Side-chain edits at the interface of a nanobody and an HPt domain

The target was an HPt domain-containing protein from Campylobacterota, possibly one domain of it: MKKIIRETEAIAYEHLKAFGFPEEQITPLVDRAKKDLQANLTKLEILLHEDTISIDEINNVLHALKGLLFNLGNHALAEKLNEIRSHLESDVALKEISQILFDET

The starting binder was a 120-residue nanobody: QVQLQESGGGLVQPGGSLRLSCAASGSTVSKYNMGWYRQDPGKGRELVALIRPDGDTIYAGSVKGRFTISRDNAKNTVYLEMSSLKPEDTAVYYCNAHTGMPALGGPSFWGQGTQVTVSS

Predicted complex (target, then binder):
Amino acid sequence: MKKIIRETEAIAYEHLKAFGFPEEQITPLVDRAKKDLQANLTKLEILLHEDTISIDEINNVLHALKGLLFNLGNHALAEKLNEIRSHLESDVALKEISQILFDET
Amino acid sequence: QVQLQESGGGLVQPGGSLRLSCAASGSTVSKYNMGWYRQDPGKGRELVALIRPDGDTIYAGSVKGRFTISRDNAKNTVYLEMSSLKPEDTAVYYCNAHTGMPALGGPSFWGQGTQVTVSS
């Protein structure tokens, strides 16, 4: 499992507790959110490895990821993704996405 | 530099299976993102499956559950096992080796392609 998903899971548990959710409701919400994060990360990884990339499709996936991360309390990463979206057509932005979301260890 | 040679294409009926091979020379496949791409006439090449240096794989949604990419480091070869083939899978299949992302212009190496035709 990606480091990003593990870190967001930990943040999300504390975020939802602080928001007042009962413990029995938190686990199913976090499990659903992890699946949504993984699905969007997979879609983004495919887009980044296409022979010809679509900036519009990448932007749409980043928007979805930002919203998921923000709602789960990972505001630092959500704001970082939003900053990257402001200059997405640059080579720098694309490398930054790959490093932040898919860089190995 | 790495040189790539595909093999294993052919004519197969719908529902059939094929195994494509990509033999590499000049460098080791484990250093690269190794991918299978396919191309319809008049269109660009689209990603079918990718295997990363760490062994993680990704698949296009249209082939997930039907195709499997694998790597044999000892033979310096990458495979694509294709099952439950459909007429829509008809294309020229290309093996690719790249670092980073292909669109950013880093080193990227292509084979010559192998034809897969799925027809009754």
């Amino acid at each position: 499992m990606k480091k990003i998903i593990r870190e967001t899971e930990a943040i999300a548990y504390e975020h939802l507790k602080a928001f007042g959710f009962p413990e029995e409701q938190i686990t199913p919400l976090v499990d659903r959110a992890k699946k949504d994060l993984q699905a969007n990360l997979t879609k983004l990884e495919i887009l980044l490895h296409e022979d010809t990339i679509s900036i519009d499709e990448i932007n749409n996936v980043l928007h979805a990821l930002k919203g998921l991360l923000f709602n789960l309390g990972n505001h630092a990463l959500a704001e970082k993704l939003n900053e990257i979206r402001s200059h997405l057509e640059s080579d720098v932005a694309l490398k930054e996405i790959s490093q932040i979301l898919f860089d190995e260890t | 530099q790495v040189q790539l040679q595909e093999s294993g294409g052919g004519l197969v009926q719908p529902g059939g299976s094929l195994r494509l091979s990509c033999a590499a020379s000049g460098s080791t496949v484990s250093k690269y993102n190794m991918g299978w791409y396919r191309q319809d006439p008049g269109k660009g090449r689209e990603l079918v499956a990718l295997i990363r240096p760490d062994g993680d794989t990704i698949y296009a949604g249209s082939v997930k559950g039907r195709f499997t990419i694998s790597r044999d480091n000892a033979k310096n070869t990458v495979y694509l096992e294709m099952s439950s083939l459909k007429p829509e899978d008809t294309a020229v299949y290309y093996c690719n080796a790249h670092t980073g992302m292909p669109a950013l212009g880093g080193p990227s190496f292509w084979g010559q392609g192998t034809q897969v035709t799925v027809s009754s």

The site comprised target Glu45, Ile46, Leu48 and His49 on a helix, the adjoining loop with Glu50, Asp51 and Ile53, and a helical stretch carrying Leu94, Lys95, Ser98 and Phe102, followed by Glu104. Numbering is sequential along each chain and follows no antibody scheme. All structures and binding effects were computed, and none was measured.

The starting design served as the current lead for R52G/I58L/L104I. In CDR2, binder Arg52 had formed a salt bridge with target Glu45, and binder Ile58 had rested on target Glu45 and Ile46. In CDR3, Leu104 had touched target Asp91, Leu94 and Lys95. The mutant was expected to bind less tightly. It adopted a different pose, with binder Leu58 on target Pro28 and binder Ile104 on target Phe19, and no single edit could be blamed.

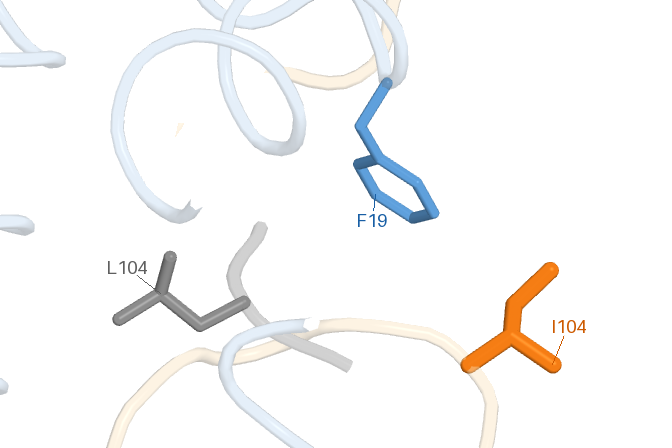
L104I near target Phe19, with the old binder laid onto the new pose (old side chain gray, new orange, target residues blue). Here and below, any dashes link polar atoms that lie close in one sampled model; the text counts only contacts that most of the models share.

N33T/L50F/L104F replaced binder Leu104 again, along with Asn33 in CDR1, which grazed target His49, and Leu50 in CDR2, which lay against it. These edits were predicted to weaken binding greatly. No reliable pose emerged, so crowding by the aromatic rings remained a conjecture.

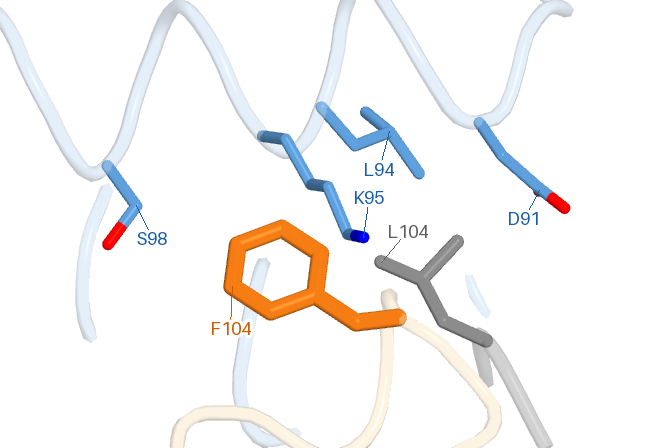
L104F with target Asp91, Leu94, Lys95 and Ser98.

R52K exchanged the binder arginine paired with target Glu45 for another cation. Of the two designs, the better predicted binder was the mutant, which became the current lead. Binder Lys52 kept the salt bridge despite the like charge of target Lys2 nearby, and binder Ala103 gained contact with target Thr52. The smaller charged group may have fitted more easily.

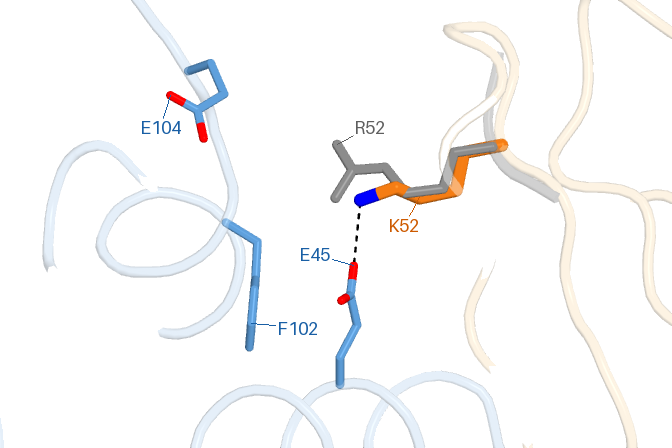
R52K with target Glu45, Phe102 and Glu104.

M101H replaced a CDR3 methionine lying on target Leu48, Leu94 and Lys95. The prediction pointed to a loss of affinity. The histidine touched and hydrogen-bonded to target Ser98 but gave up the methionine's contacts, and one polar bond probably did not repay the lost hydrophobic packing.

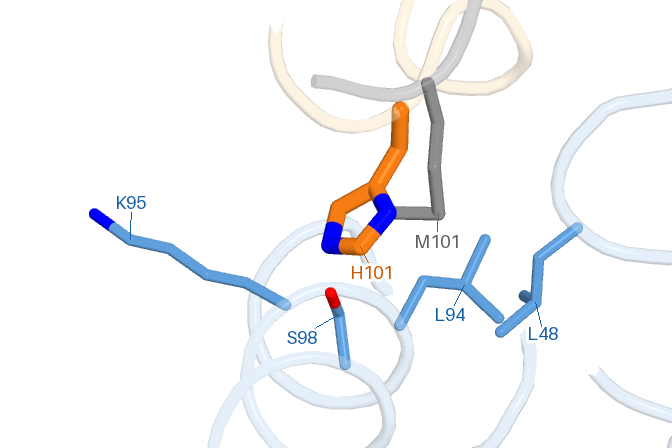
M101H with target Leu48, Leu94, Lys95 and Ser98.

L50E put an acid in place of the binder leucine against target His49. Computed affinity fell sharply. The complex could not be modelled with confidence, plausibly because a carboxylate is costly to shield from water at a packing position.

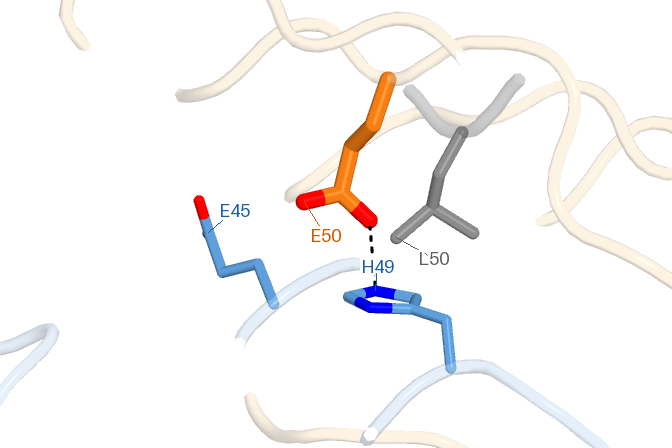
L50E with target Glu45 and His49.

T28S/M101H/P102R altered binder Thr28, a CDR1 residue without steady target contact, together with Met101 on its hydrophobic patch and Pro102, which touched target His49. The mutant was expected to bind more tightly and became the current lead, retaining R52K. Binder His101 now met target Leu48, His49, Phe102 and Glu104 and hydrogen-bonded to Ser98. Binder Arg102 kept the contact with target His49, formed a salt bridge with target Asp51 and bonded to the backbone of Glu50. The backbones of binder Arg102 and Ala103 both bonded to that of target Leu48. Removing proline, which lacks an amide hydrogen, may have let the loop settle where histidine was useful.

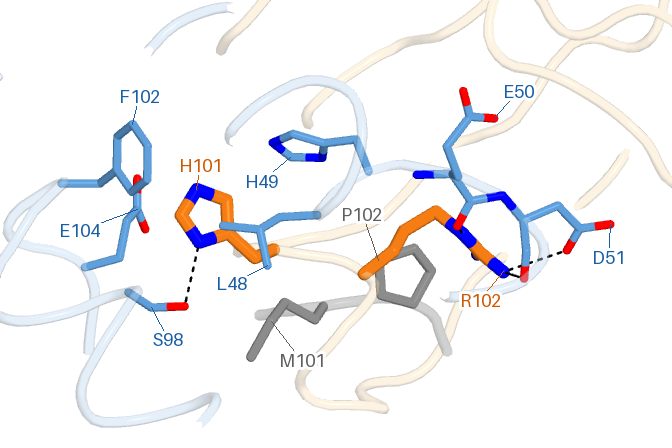
M101H and P102R with target Leu48, His49, Glu50, Asp51, Ser98, Phe102 and Glu104.

L50S substituted a small polar residue for the binder leucine on target His49. It was predicted to weaken binding severely, and no dependable pose was found. Since serine is neutral, loss of nonpolar packing offered an explanation that also covered glutamate.

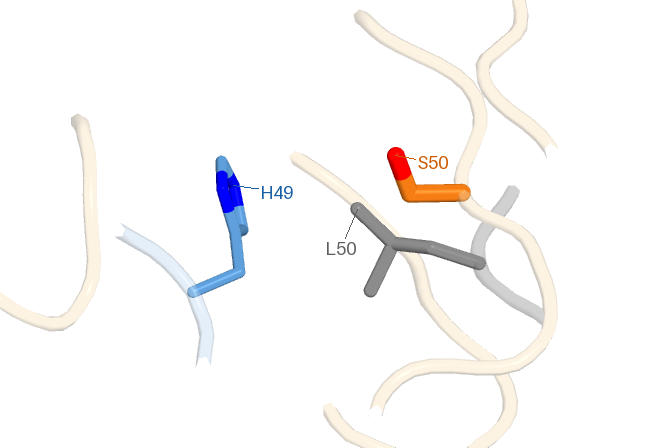
L50S with target His49.

R102P restored proline where the binder arginine engaged target Leu48 through Asp51. Of the two, the current lead was by far the better predicted binder. Proline touched only target His49, binder Ala103 lost its hold on target Leu48, and binder His101 left target Phe102. This reversal isolated the importance of Arg102 and suggested that it also positioned its neighbours.

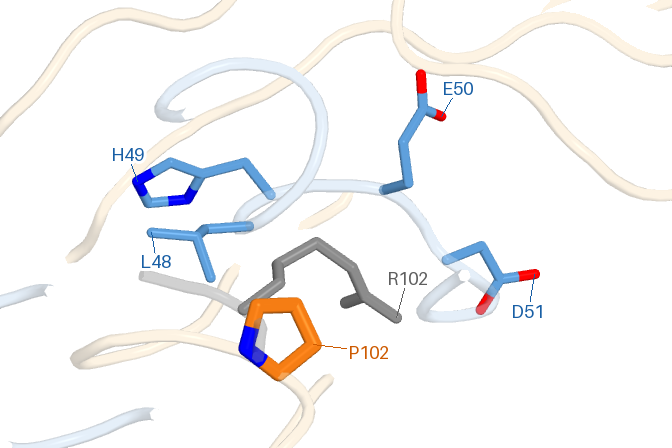
R102P with target Leu48, His49, Glu50 and Asp51.

K52R/H98A/H101I changed the binder's partner for target Glu45 and two CDR3 histidines, which hydrogen-bonded to target His49 and Ser98, respectively. The calculation signalled a large loss of affinity. Binder Ala98 made no lasting contact, Ile101 packed without a hydrogen bond, and Arg102 lost two bonds to the target backbone while gaining one. The depleted polar network was a likely cause, although the edits could not be separated.

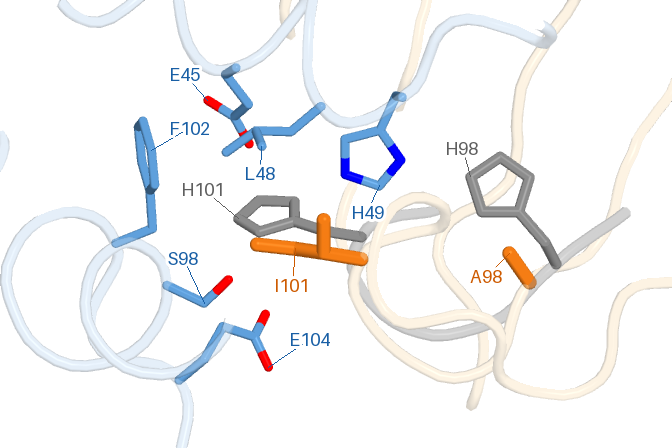
H101I and H98A with target Glu45, Leu48, His49, Ser98, Phe102 and Glu104.

K52R/I58A/H101I repeated two of those edits and shortened binder Ile58, which covered target Glu45 and Ile46. Modelled affinity decreased greatly. Binder Arg52 added contacts with target Phe102 and Glu104, including a second salt bridge, and the alanine still reached both of the isoleucine's partners. These gains were perhaps outweighed by reduced nonpolar bulk and lost hydrogen bonds to target Ser98 and Glu50.

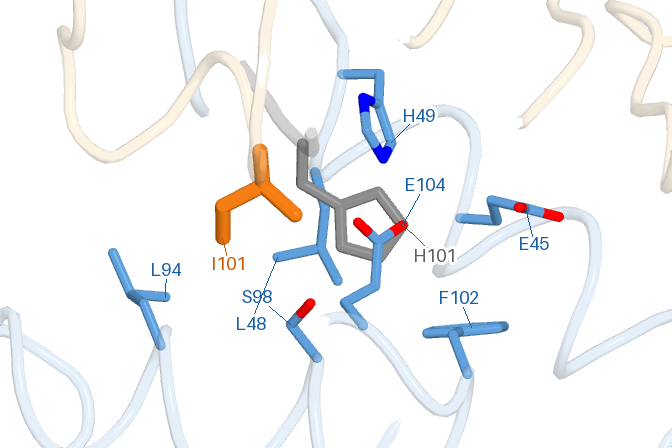
H101I with target Glu45, Leu48, His49, Leu94, Ser98, Phe102 and Glu104.

L50Q/Y59F/R102L replaced the binder leucine on target His49, a CDR2 tyrosine that brushed target Ile46, and the arginine paired with target Asp51. The mutant was expected to bind far less tightly. It had no trustworthy pose to interpret, but two of its edits fell at positions already shown to be sensitive.

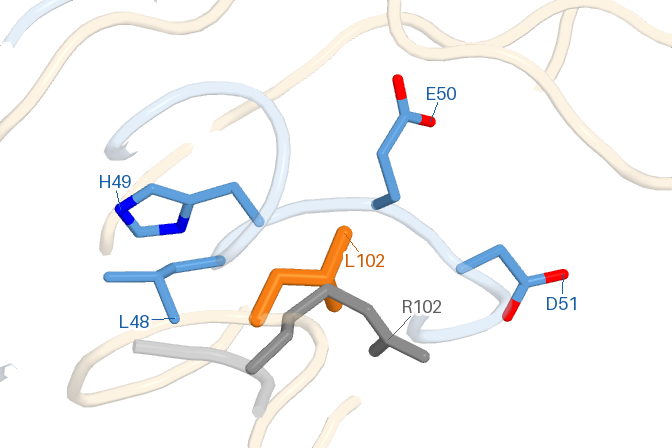
R102L with target Leu48, His49, Glu50 and Asp51, the mutant laid onto the earlier design's pose.

I58S placed a hydroxyl where the binder isoleucine lay across target Glu45 and Ile46. It was predicted to weaken binding substantially. Serine only skimmed these residues and target Thr42, and binder Arg102 lost its bond to target Glu50. This surface appeared to need a larger, nonpolar partner.

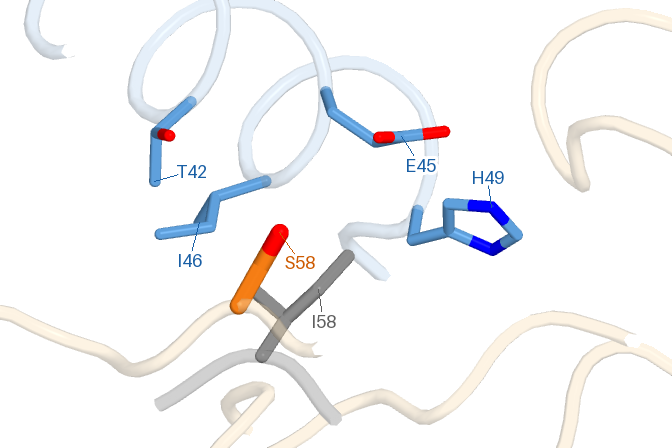
I58S with target Thr42, Glu45, Ile46 and His49.

K52L removed the binder charge facing target Glu45. Between mutant and current lead, the prediction strongly favored the lead. Leucine scarcely reached the glutamate, and binder His98 and Arg102 lost hydrogen bonds to target His49 and Glu50, respectively. A hydrophobic group beside an unpaired acid may have unsettled the wider interface.

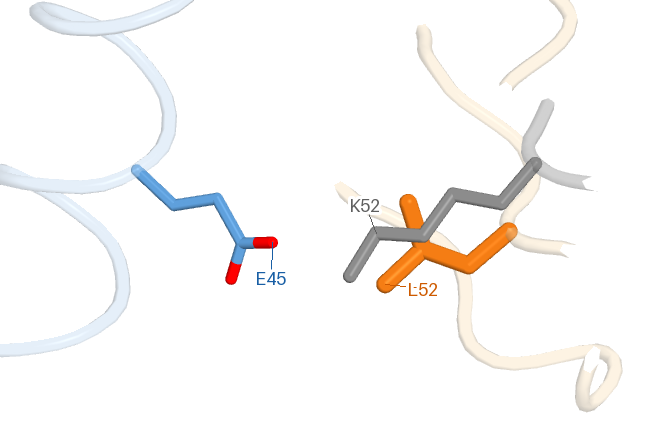
K52L with target Glu45.

H101Q replaced the binder ring that touched target Leu48, His49, Ser98, Phe102 and Glu104. The calculation indicated a loss of affinity. Glutamine preserved the hydrogen bond to target Ser98 and the packing on Leu48 and His49, but no longer met Phe102 or Glu104. The ring's shape therefore seemed to matter alongside its polarity.

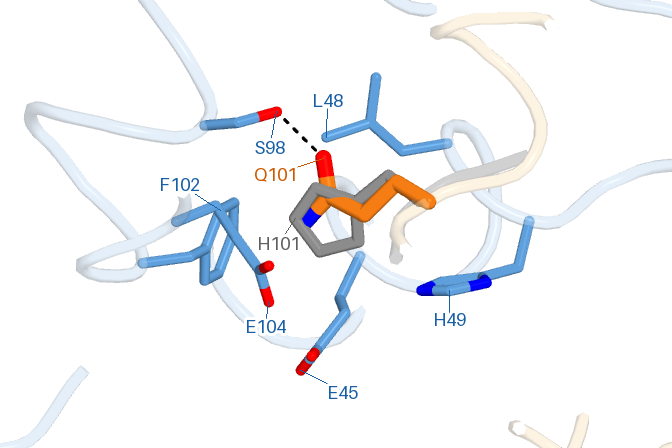
H101Q with target Glu45, Leu48, His49, Ser98, Phe102 and Glu104.

K52R/I58V/R102Y altered the binder cations paired with target Glu45 and Asp51 and trimmed the side chain over target Ile46. Predicted affinity dropped steeply. No credible pose was available to explain this, although it agreed with the other replacements of binder Arg102.

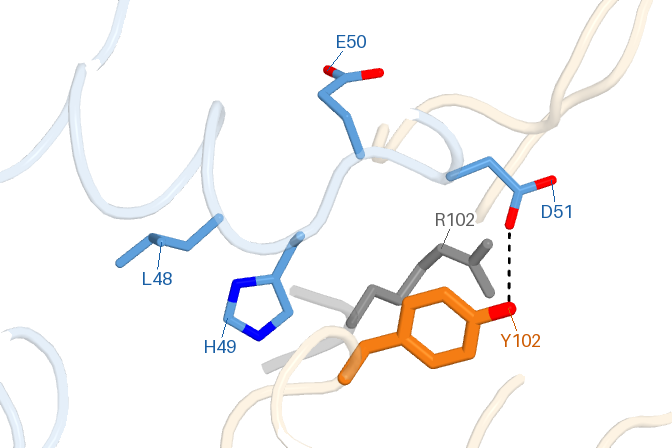
R102Y with target Leu48, His49, Glu50 and Asp51.

L50V/K52G/Y59A shrank three CDR2 residues that had respectively packed on target His49, paired with Glu45 and grazed Ile46. The mutant was expected to bind less tightly. Valine retained the packing and glycine lost the salt bridge, while binder Ile58 reached target His49 and binder His101 bonded to target Glu45. These new contacts may explain why the penalty was milder than for K52L.

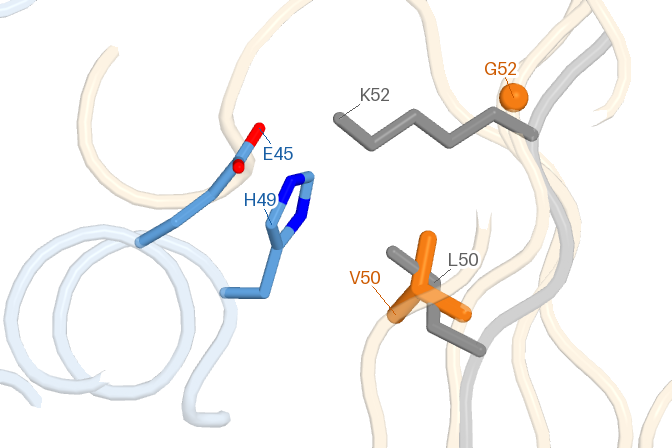
L50V and K52G with target Glu45 and His49.

The best design overall carried T28S/R52K/M101H/P102R. It was predicted to bind far better than the starting nanobody, with moderate confidence in its modelled interface. Its sequence was: QVQLQESGGGLVQPGGSLRLSCAASGSSVSKYNMGWYRQDPGKGRELVALIKPDGDTIYAGSVKGRFTISRDNAKNTVYLEMSSLKPEDTAVYYCNAHTGHRALGGPSFWGQGTQVTVSS

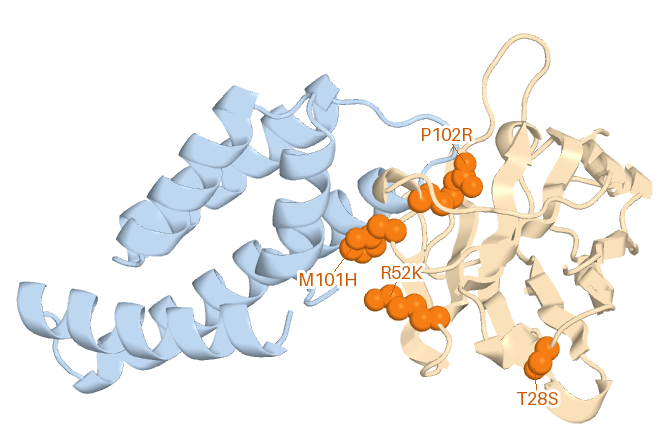
The final complex, with the target pale blue, the binder pale orange and side chains differing from the start as orange spheres.

Taken together, the predictions favored a binder that surrounded target His49 and met the flanking acids with cations, lysine at binder position 52 for target Glu45 and arginine at 102 for target Asp51. They favored aliphatic packing from binder Leu50 and Ile58, and histidine at 101 when Arg102 accompanied it. Binder His98 and Leu104 also contacted the target but were never edited alone, while framework Tyr37, Arg45, Leu47 and Trp110 contributed untested contacts. Nothing isolated a benefit from T28S. The predictions argued against polar residues at binder positions 50 and 58, loss of the charge at 52, and replacement of Arg102, including by a proline that could not bond to the target backbone as arginine did.